# Substitutions in a minibinder for an Alexandrium monilatum SCF subunit

We start with a 63-residue helical minibinder that has no reliably modelled position on its target, a subunit of the SCF E3 ubiquitin ligase complex from Alexandrium monilatum. Every structure and binding effect I describe is predicted by computation rather than measured.

The target sequence: MAGSSASEDLVRLRSAEGEVFAVPRRAACMSTVVRGIVDGKGAVDEVPLPVGAALLSKVTEYCRHHDGMPPPEIRKPFQSPDLSKYGASEWDAAFAQAVHEQRLLHELTLAAHELGIGCLLDLLCSKTACLIQGKSMEEIRREFSIGADAATVECRMVSEG

The starting binder: MFFSKKPETEEEVLFFIKGILTHYYIPVSQLAPKTQEAFDELVEEYPDYDEELIEEYRRQKSQ

The two are predicted to dock like this:
Amino acid sequence: MAGSSASEDLVRLRSAEGEVFAVPRRAACMSTVVRGIVDGKGAVDEVPLPVGAALLSKVTEYCRHHDGMPPPEIRKPFQSPDLSKYGASEWDAAFAQAVHEQRLLHELTLAAHELGIGCLLDLLCSKTACLIQGKSMEEIRREFSIGADAATVECRMVSEG
Amino acid sequence: MFFSKKPETEEEVLFFIKGILTHYYIPVSQLAPKTQEAFDELVEEYPDYDEELIEEYRRQKSQ
């Protein structure tokens, strides 16, 4: 038997709302925070994380894809908006683009930092840099939908609506 | 949903982007001049928003 005694070594990550995500241990340990907890305790039932379920869903998607094998660092400095020209895989580039389109880029970047997932942090920060390179303030506003309709991003609505 | 999760202004989003570039991966001084002008305007318009980021930005510009 080439594998360990456990056929599937899963870690259960619990979001701030209580939603549980089961991921292989090697994938979960791409987070230095999770690694520290599971290595220190050994018999950990669930790992509570101060991260919302939507963000943890994205985190686990990324970690499952890479399965504990961090991708190479992305080459800098950027001269083009095309992240794949700097060493990101097609999957990583598409993942970062989808995160940006869902308006989660900054929140997921913060989550990657808080969870100590260096390769995810590298990908998301590189994506942000590619999006703004060579742009004026007005072009940046358009890219991130800053200053669009008040209904999308502003605190103009009072509690009643 | 964006608003309901946390309040974010144009100022806060732009300073978050600047923080990413200066503290984590890419110095602002290495960006194209047009983008540097955009951040110069942001720092001038909101000088008190985030003193640590502004100090780091100025340090990198002087190099």
């Amino acid at each position: 038997m080439a594998g360990s005694s456990a056929s599937e070594d899963l870690v259960r990550l619990r979001s701030a709302e209580g939603e549980v995500f089961a991921v292989p241990r090697r994938a979960a340990c791409m987070s230095t925070v999770v690694r520290g907890i599971v290595d220190g305790k050994g018999a950990v039932d669930e790992v509570p994380l101060p991260v919302g379920a939507a963000l943890l869903s994205k985190v686990t998607e990324y970690c499952r894809h890479h399965d504990g094998m961090p991708p190479p660092e992305i080459r800098k400095p950027f001269q083009s908006p095309d992240l794949s020209k700097y060493g990101a895989s097609e999957w990583d580039a598409a993942f970062a683009q989808a995160v940006h389109e869902q308006r989660l880029l900054h929140e997921l970047t913060l989550a990657a930092h808080e969870l100590g997932i260096g390769c995810l942090l590298d990908l998301l920060c590189s994506k942000t840099a590619c999006l703004i390179q060579g742009k004026s303030m007005e072009e940046i506003r358009r890219e991130f939908s800053i200053g669009a309709d008040a209904a999308t991003v502003e605190c103009r609505m009072v509690s009643e609506g | 949903m964006f608003f309901s999760k946390k309040p974010e202004t144009e100022e806060e989003v732009l300073f978050f982007i600047k923080g990413i570039l200066t503290h984590y991966y890419i110095p602002v001084s290495q960006l194209a001049p047009k983008t540097q002008e955009a951040f110069d305007e942001l720092v001038e318009e909101y000088p008190d928003y985030d003193e640590e980021l502004i100090e780091e930005y100025r340090r990198q510009k002087s190099q």

Each trial alters the best design so far, and substitutions always refer to the binder.

(1) We begin with p.Glu8Asp/p.Phe39Gln, which shortens an acidic loop residue and puts an amide in place of a ring in helix 2. Neither old residue has dependable contacts. The variant comes out behind in the prediction. Its placement is also uncertain, so contacts cannot tell us why.

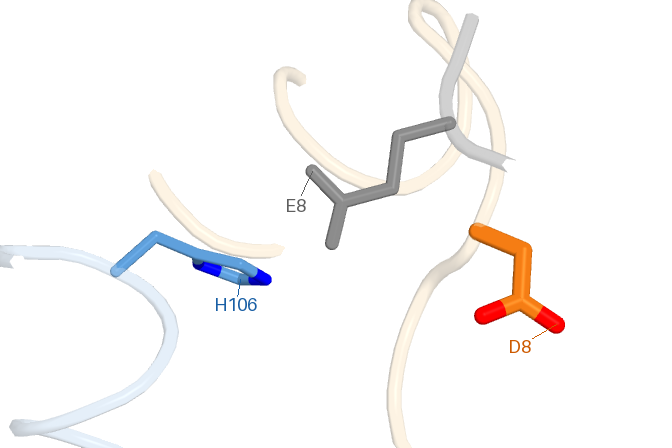
The p.Glu8Asp site with target His106, showing the old side chain in gray, the new in orange and the target in blue. Only one of the repeated predictions is pictured each time, with dashes for its possible hydrogen bonds; a bond that most other predictions lack is treated as absent in the text.

(2) Next, p.Lys5Glu/p.Phe39Leu reverses a loop charge and trades the same ring for a smaller hydrophobic group, at positions with no established partners. The prediction puts it behind the starting design, again without a trustworthy interface.

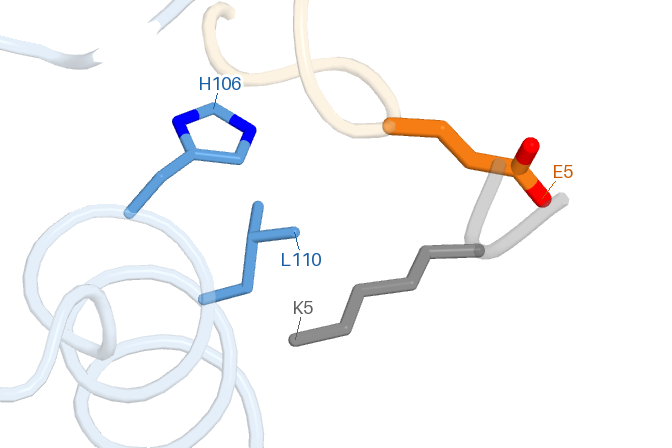
The p.Lys5Glu site with target His106 and Leu110, the old binder overlaid on the new pose.

(3) With p.Leu21Asn/p.Leu31Ala, a leucine in helix 1 turns polar and one in the following loop shrinks. What they touched is unknown. This pair also falls behind. Losing hydrophobic surface may be the cause, though no settled pose supports that inference.

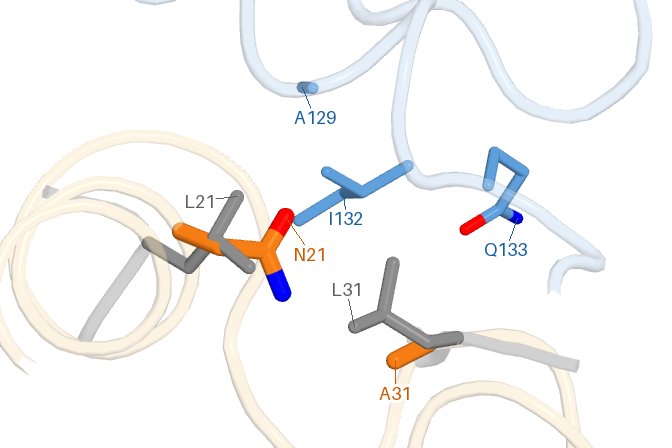
The p.Leu21Asn/p.Leu31Ala sites with target Ala129, Ile132 and Gln133.

(4) Now p.Phe16Ser/p.Leu31His brings polar groups to helix 1 and that loop, replacing two hydrophobic residues with unresolved contacts. The starting design stays ahead in the prediction, and the variant's placement is too doubtful to interpret.

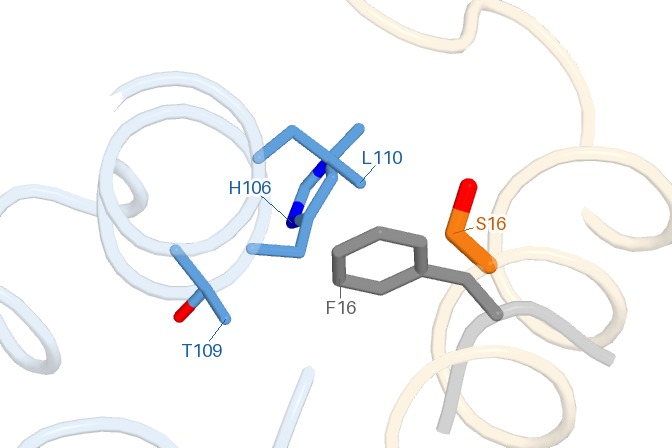
The p.Phe16Ser site with target His106, Thr109 and Leu110.

(5) In the N-terminal loop, whose partners are undefined, p.Phe3Tyr/p.Glu8Lys adds a hydroxyl and reverses a charge. The result is about level. No clear binding mode appears, and we keep the starting design.

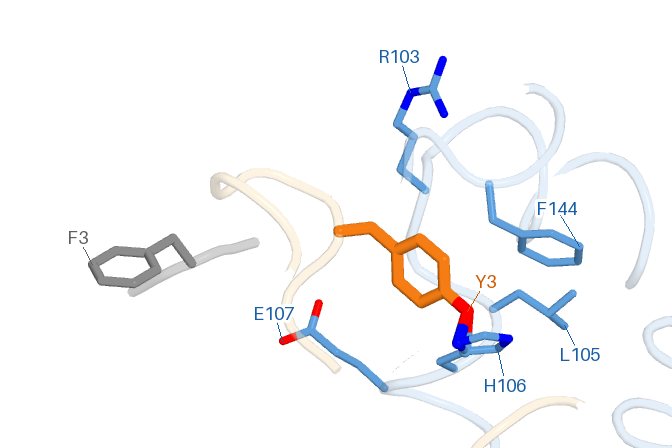
The p.Phe3Tyr site with target Arg103, Leu105, His106, Glu107 and Phe144, the old binder overlaid on the new pose.

(6) In helix 1, p.Phe16His/p.Ile20Leu makes a ring more polar and moves an aliphatic branch, where neither old residue has assignable contacts. The prediction hardly separates this from the start. Its docking remains unsettled, and we set it aside.

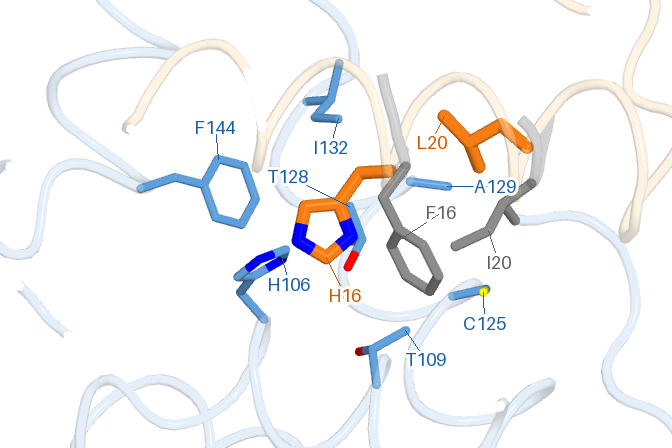
The p.Phe16His/p.Ile20Leu sites with target residues including His106, Thr109, Cys125 and Thr128, the old binder overlaid on the new pose.

(7) The pair p.Ala32Arg/p.Ala38Ile enlarges two alanines with no known partners, one in a loop and one in helix 2. It comes out behind, with no reliable contacts to explain the loss.

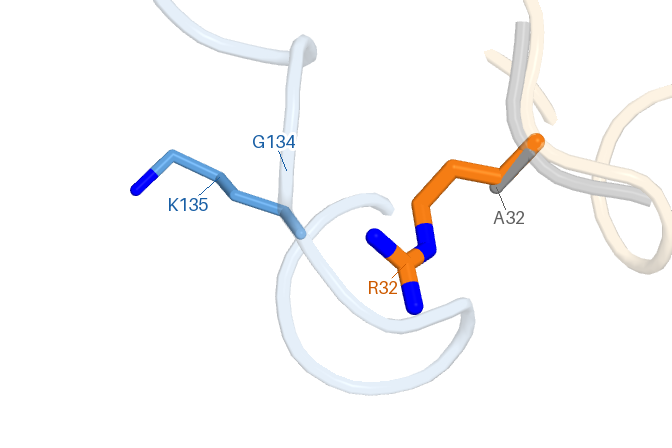
The p.Ala32Arg site with target Gly134 and Lys135, the old binder overlaid on the new pose.

(8) Take p.Val13Arg/p.Lys18Met, which adds one positive charge to helix 1 and removes another. The old contacts are again undefined. This design comes out far ahead in the prediction, and we carry both substitutions forward. The binder now has a credible pose, with its Arg13 against target Ile146 and its Met18 making no lasting target contact. Arginine suits a helix better than beta-branched valine, so a steadier helix may contribute, but we cannot credit either substitution alone.

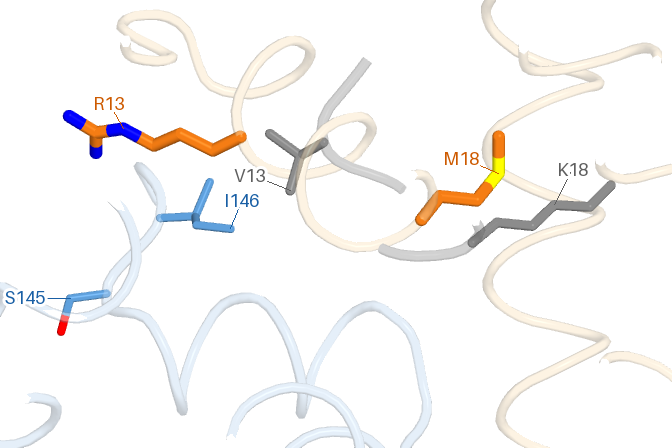
The p.Val13Arg/p.Lys18Met sites with target Ser145 and Ile146.

(9) From there, p.Arg13Ala/p.Glu51Lys trims the arginine resting on target Ile146 and reverses a helix 3 charge that has no regular target partner. The variant moves ahead and becomes the best design so far. Ala13 still meets Ile146. The backbone of binder Ala32 gains a hydrogen bond to target Gln133, while binder Leu14 leaves target Arg141. A small, helix-favoring residue seems sufficient at position 13, although Lys51 may share in the gain.

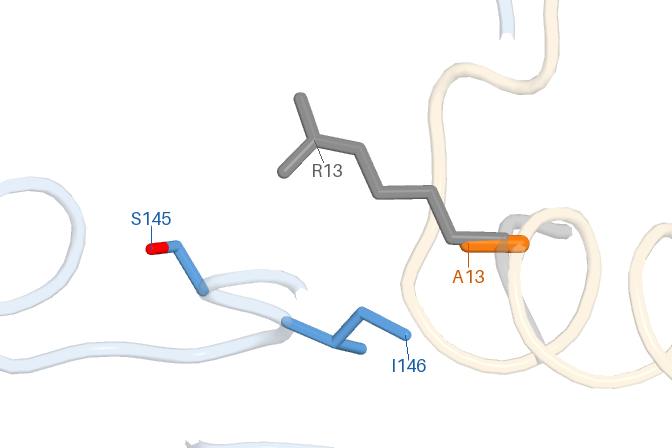
The p.Arg13Ala site with target Ser145 and Ile146.

(10) Consider p.Phe16Tyr/p.Lys34Arg. Phe16 lies against target His106, Thr109 and Leu110. Lys34, in helix 2, runs along target Gly134, Lys135 and Ser136 and forms a salt bridge with Glu139. The prediction places the variant far behind. Tyr16 retains only His106, Arg34 retains only the salt bridge, and binder Gln30 loses its backbone hydrogen bond to target Gln133. The added hydroxyl may suit that partly nonpolar patch poorly, and arginine may preserve lysine's charge without its fit.

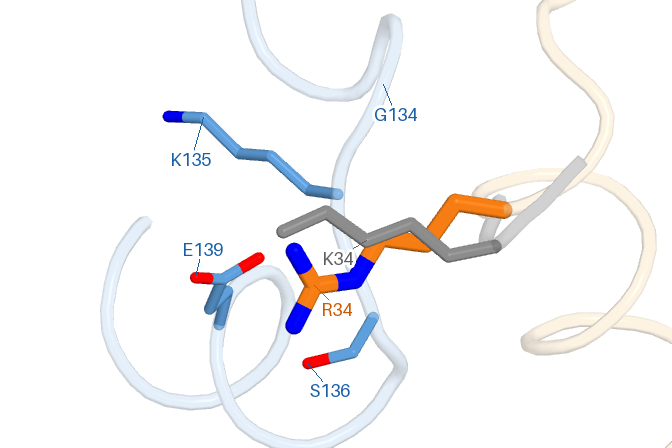
The p.Lys34Arg site with target Gly134, Lys135, Ser136 and Glu139.

(11) In p.Met18Ile/p.Phe39Leu, the methionine has no consistent target contact, while the phenylalanine sits on target Ile132 and Ile140. This one lands far behind. Ile18 still has no partner, Leu39 only grazes Ile132, and binder Leu21 and Tyr25 lose target Ala129. Leucine is probably too small to span both isoleucines, though a beta branch at position 18 could also disturb helix 1.

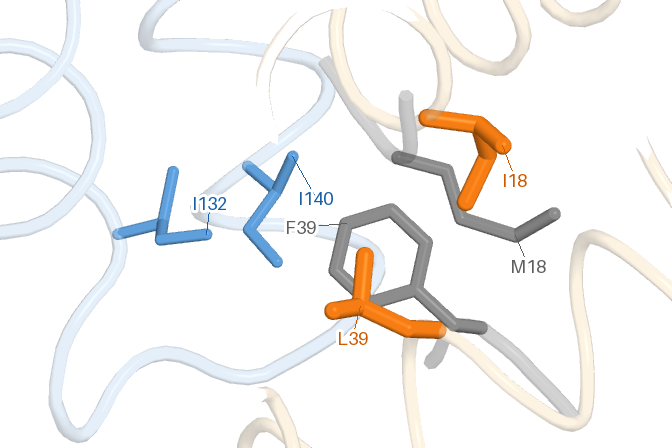
The p.Met18Ile/p.Phe39Leu sites with target Ile132 and Ile140.

(12) With p.Phe16Tyr/p.Tyr24Pro we revisit the ring on target His106, Thr109 and Leu110, and replace a tyrosine at the end of helix 1 that contacts target Cys125. The best design so far stays ahead by a wide margin. Tyr16 again keeps only His106, and Pro24 merely brushes target Lys76. Proline removes both a ring and a backbone hydrogen-bond donor, so it may compound a poor fit at position 16.

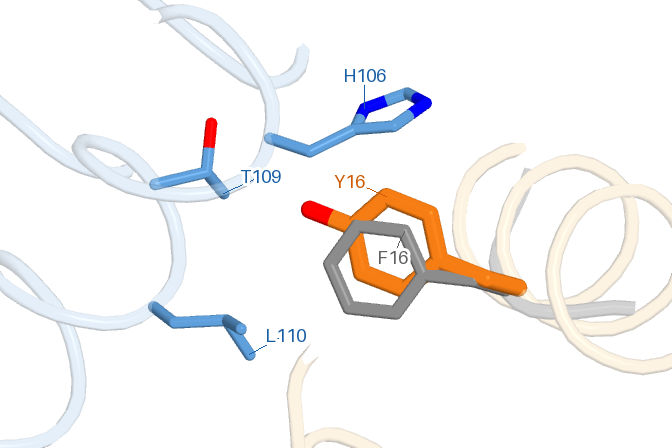
The p.Phe16Tyr site with target His106, Thr109 and Leu110.

(13) Next comes p.Ile17Leu/p.Tyr25Gly. Ile17, in helix 1, touches target His106, Thr128, Ile132 and Phe144, and the loop residue Tyr25 covers target Pro77, Phe78 and Ala129. The pair comes out ahead in the prediction, and we keep both. Leu17 holds only Ile132 and Phe144, and Gly25 scarcely reaches the target. However, binder Ile26 gains target Phe78 and Ala129, and binder Thr35 gains Ile132. Glycine may let the loop settle so that its neighbor takes over the tyrosine's patch.

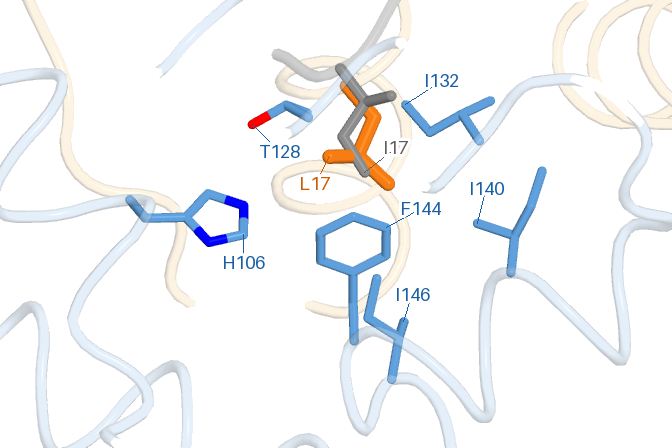
The p.Ile17Leu site with target residues including His106, Thr128, Ile132 and Phe144.

(14) The pair p.Ala13Arg/p.Ile54Thr lengthens the alanine on target Ile146 and puts a polar residue in helix 3, where Ile54 has no stable target contact. It finishes behind. Arg13 keeps Ile146 and adds hydrogen bonds to the backbone of target Phe144 and Ser145, but binder Gln30 and Lys34 lose theirs to target Gln133 and Gly134. The new bonds may not repay those losses, or Thr54 may weaken the binder's own fold.

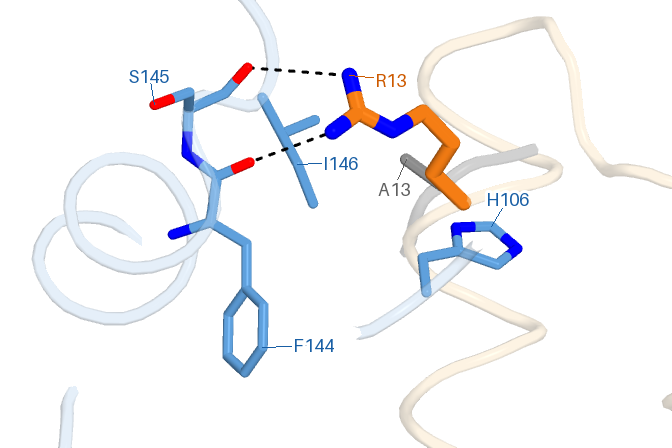
The p.Ala13Arg site with target His106, Phe144, Ser145 and Ile146.

(15) Now p.Ala13Arg/p.Leu17Ile changes that same alanine beside target Ile146, along with the leucine on target Ile132 and Phe144. The prediction is roughly a tie, so neither substitution is kept. Arg13 makes the same backbone hydrogen bonds, Ile17 recovers target His106 and Thr128, and binder Lys6 forms a salt bridge with target Glu107. These extra contacts bring no clear advantage and leave the result unexplained.

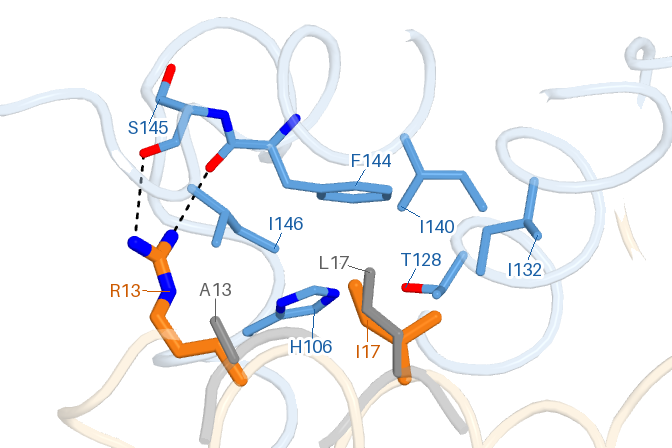
The p.Ala13Arg/p.Leu17Ile sites with target residues including His106, Thr128, Ile132, Phe144, Ser145 and Ile146.

(16) In p.Lys6Arg/p.Phe39Arg, arginines replace a loop lysine that skims target Leu110 and Gly161, and the ring on target Ile132 and Ile140. The variant comes out far behind. Arg6 rests on Leu110, but Arg39 has no sustained target contact, and binder Ile26, Gln30 and Lys34 each lose an interaction. The likeliest reason is that a charged group cannot replace a ring on two hydrophobic side chains.

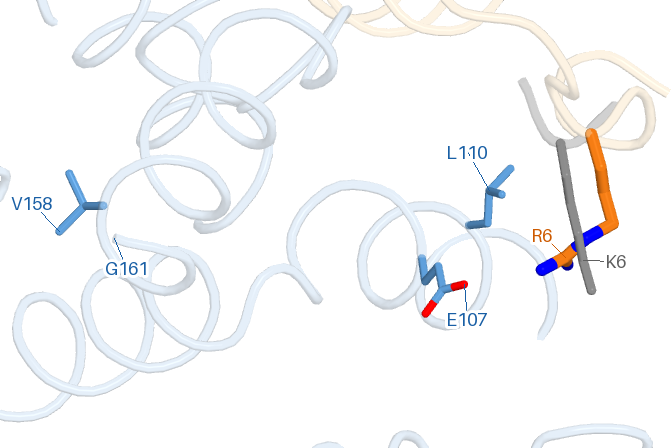
The p.Lys6Arg site with target Glu107, Leu110, Val158 and Gly161.

The best design overall comes from trial 13. It carries p.Val13Ala/p.Ile17Leu/p.Lys18Met/p.Tyr25Gly/p.Glu51Lys and stands far ahead of the start in the prediction, with a confidently modelled interface.

Its sequence: MFFSKKPETEEEALFFLMGILTHYGIPVSQLAPKTQEAFDELVEEYPDYDKELIEEYRRQKSQ

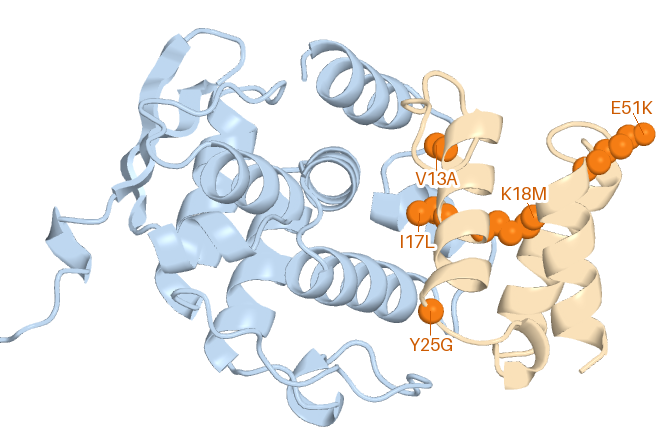
The whole final complex, with the target in pale blue, the binder in pale orange and side chains that differ from the start as orange spheres.

So what does this target want? Substitutions always came in pairs, so preferences at single positions are inferences. The predictions favor a largely hydrophobic face on helix 1: binder Phe16 on target His106 and Leu110, Leu17 on Ile132 and Phe144, and Ile20, Leu21 and Tyr24 along the target helix from Leu121 to Ile132. Binder Phe3 extends that surface, Ala13 and Leu14 meet target Ile146, and Ile26, beside a flexible glycine, covers target Phe78 and Ala129. In helix 2, they favor the Phe39 ring across target Ile132 and Ile140.

Polar contacts border this core. Binder Glu10 pairs with target Arg141, and binder Lys34 with target Glu139, while binder Gln30, Ala32, Lys34 and Thr35 hydrogen-bond to the target loop from Gln133 to Lys135. The predictions give no reason to prefer arginine over alanine at position 13, despite its extra hydrogen bonds. They favor avoiding tyrosine at 16, proline at 24, arginine at 34, and a smaller, polar or charged side chain at 39.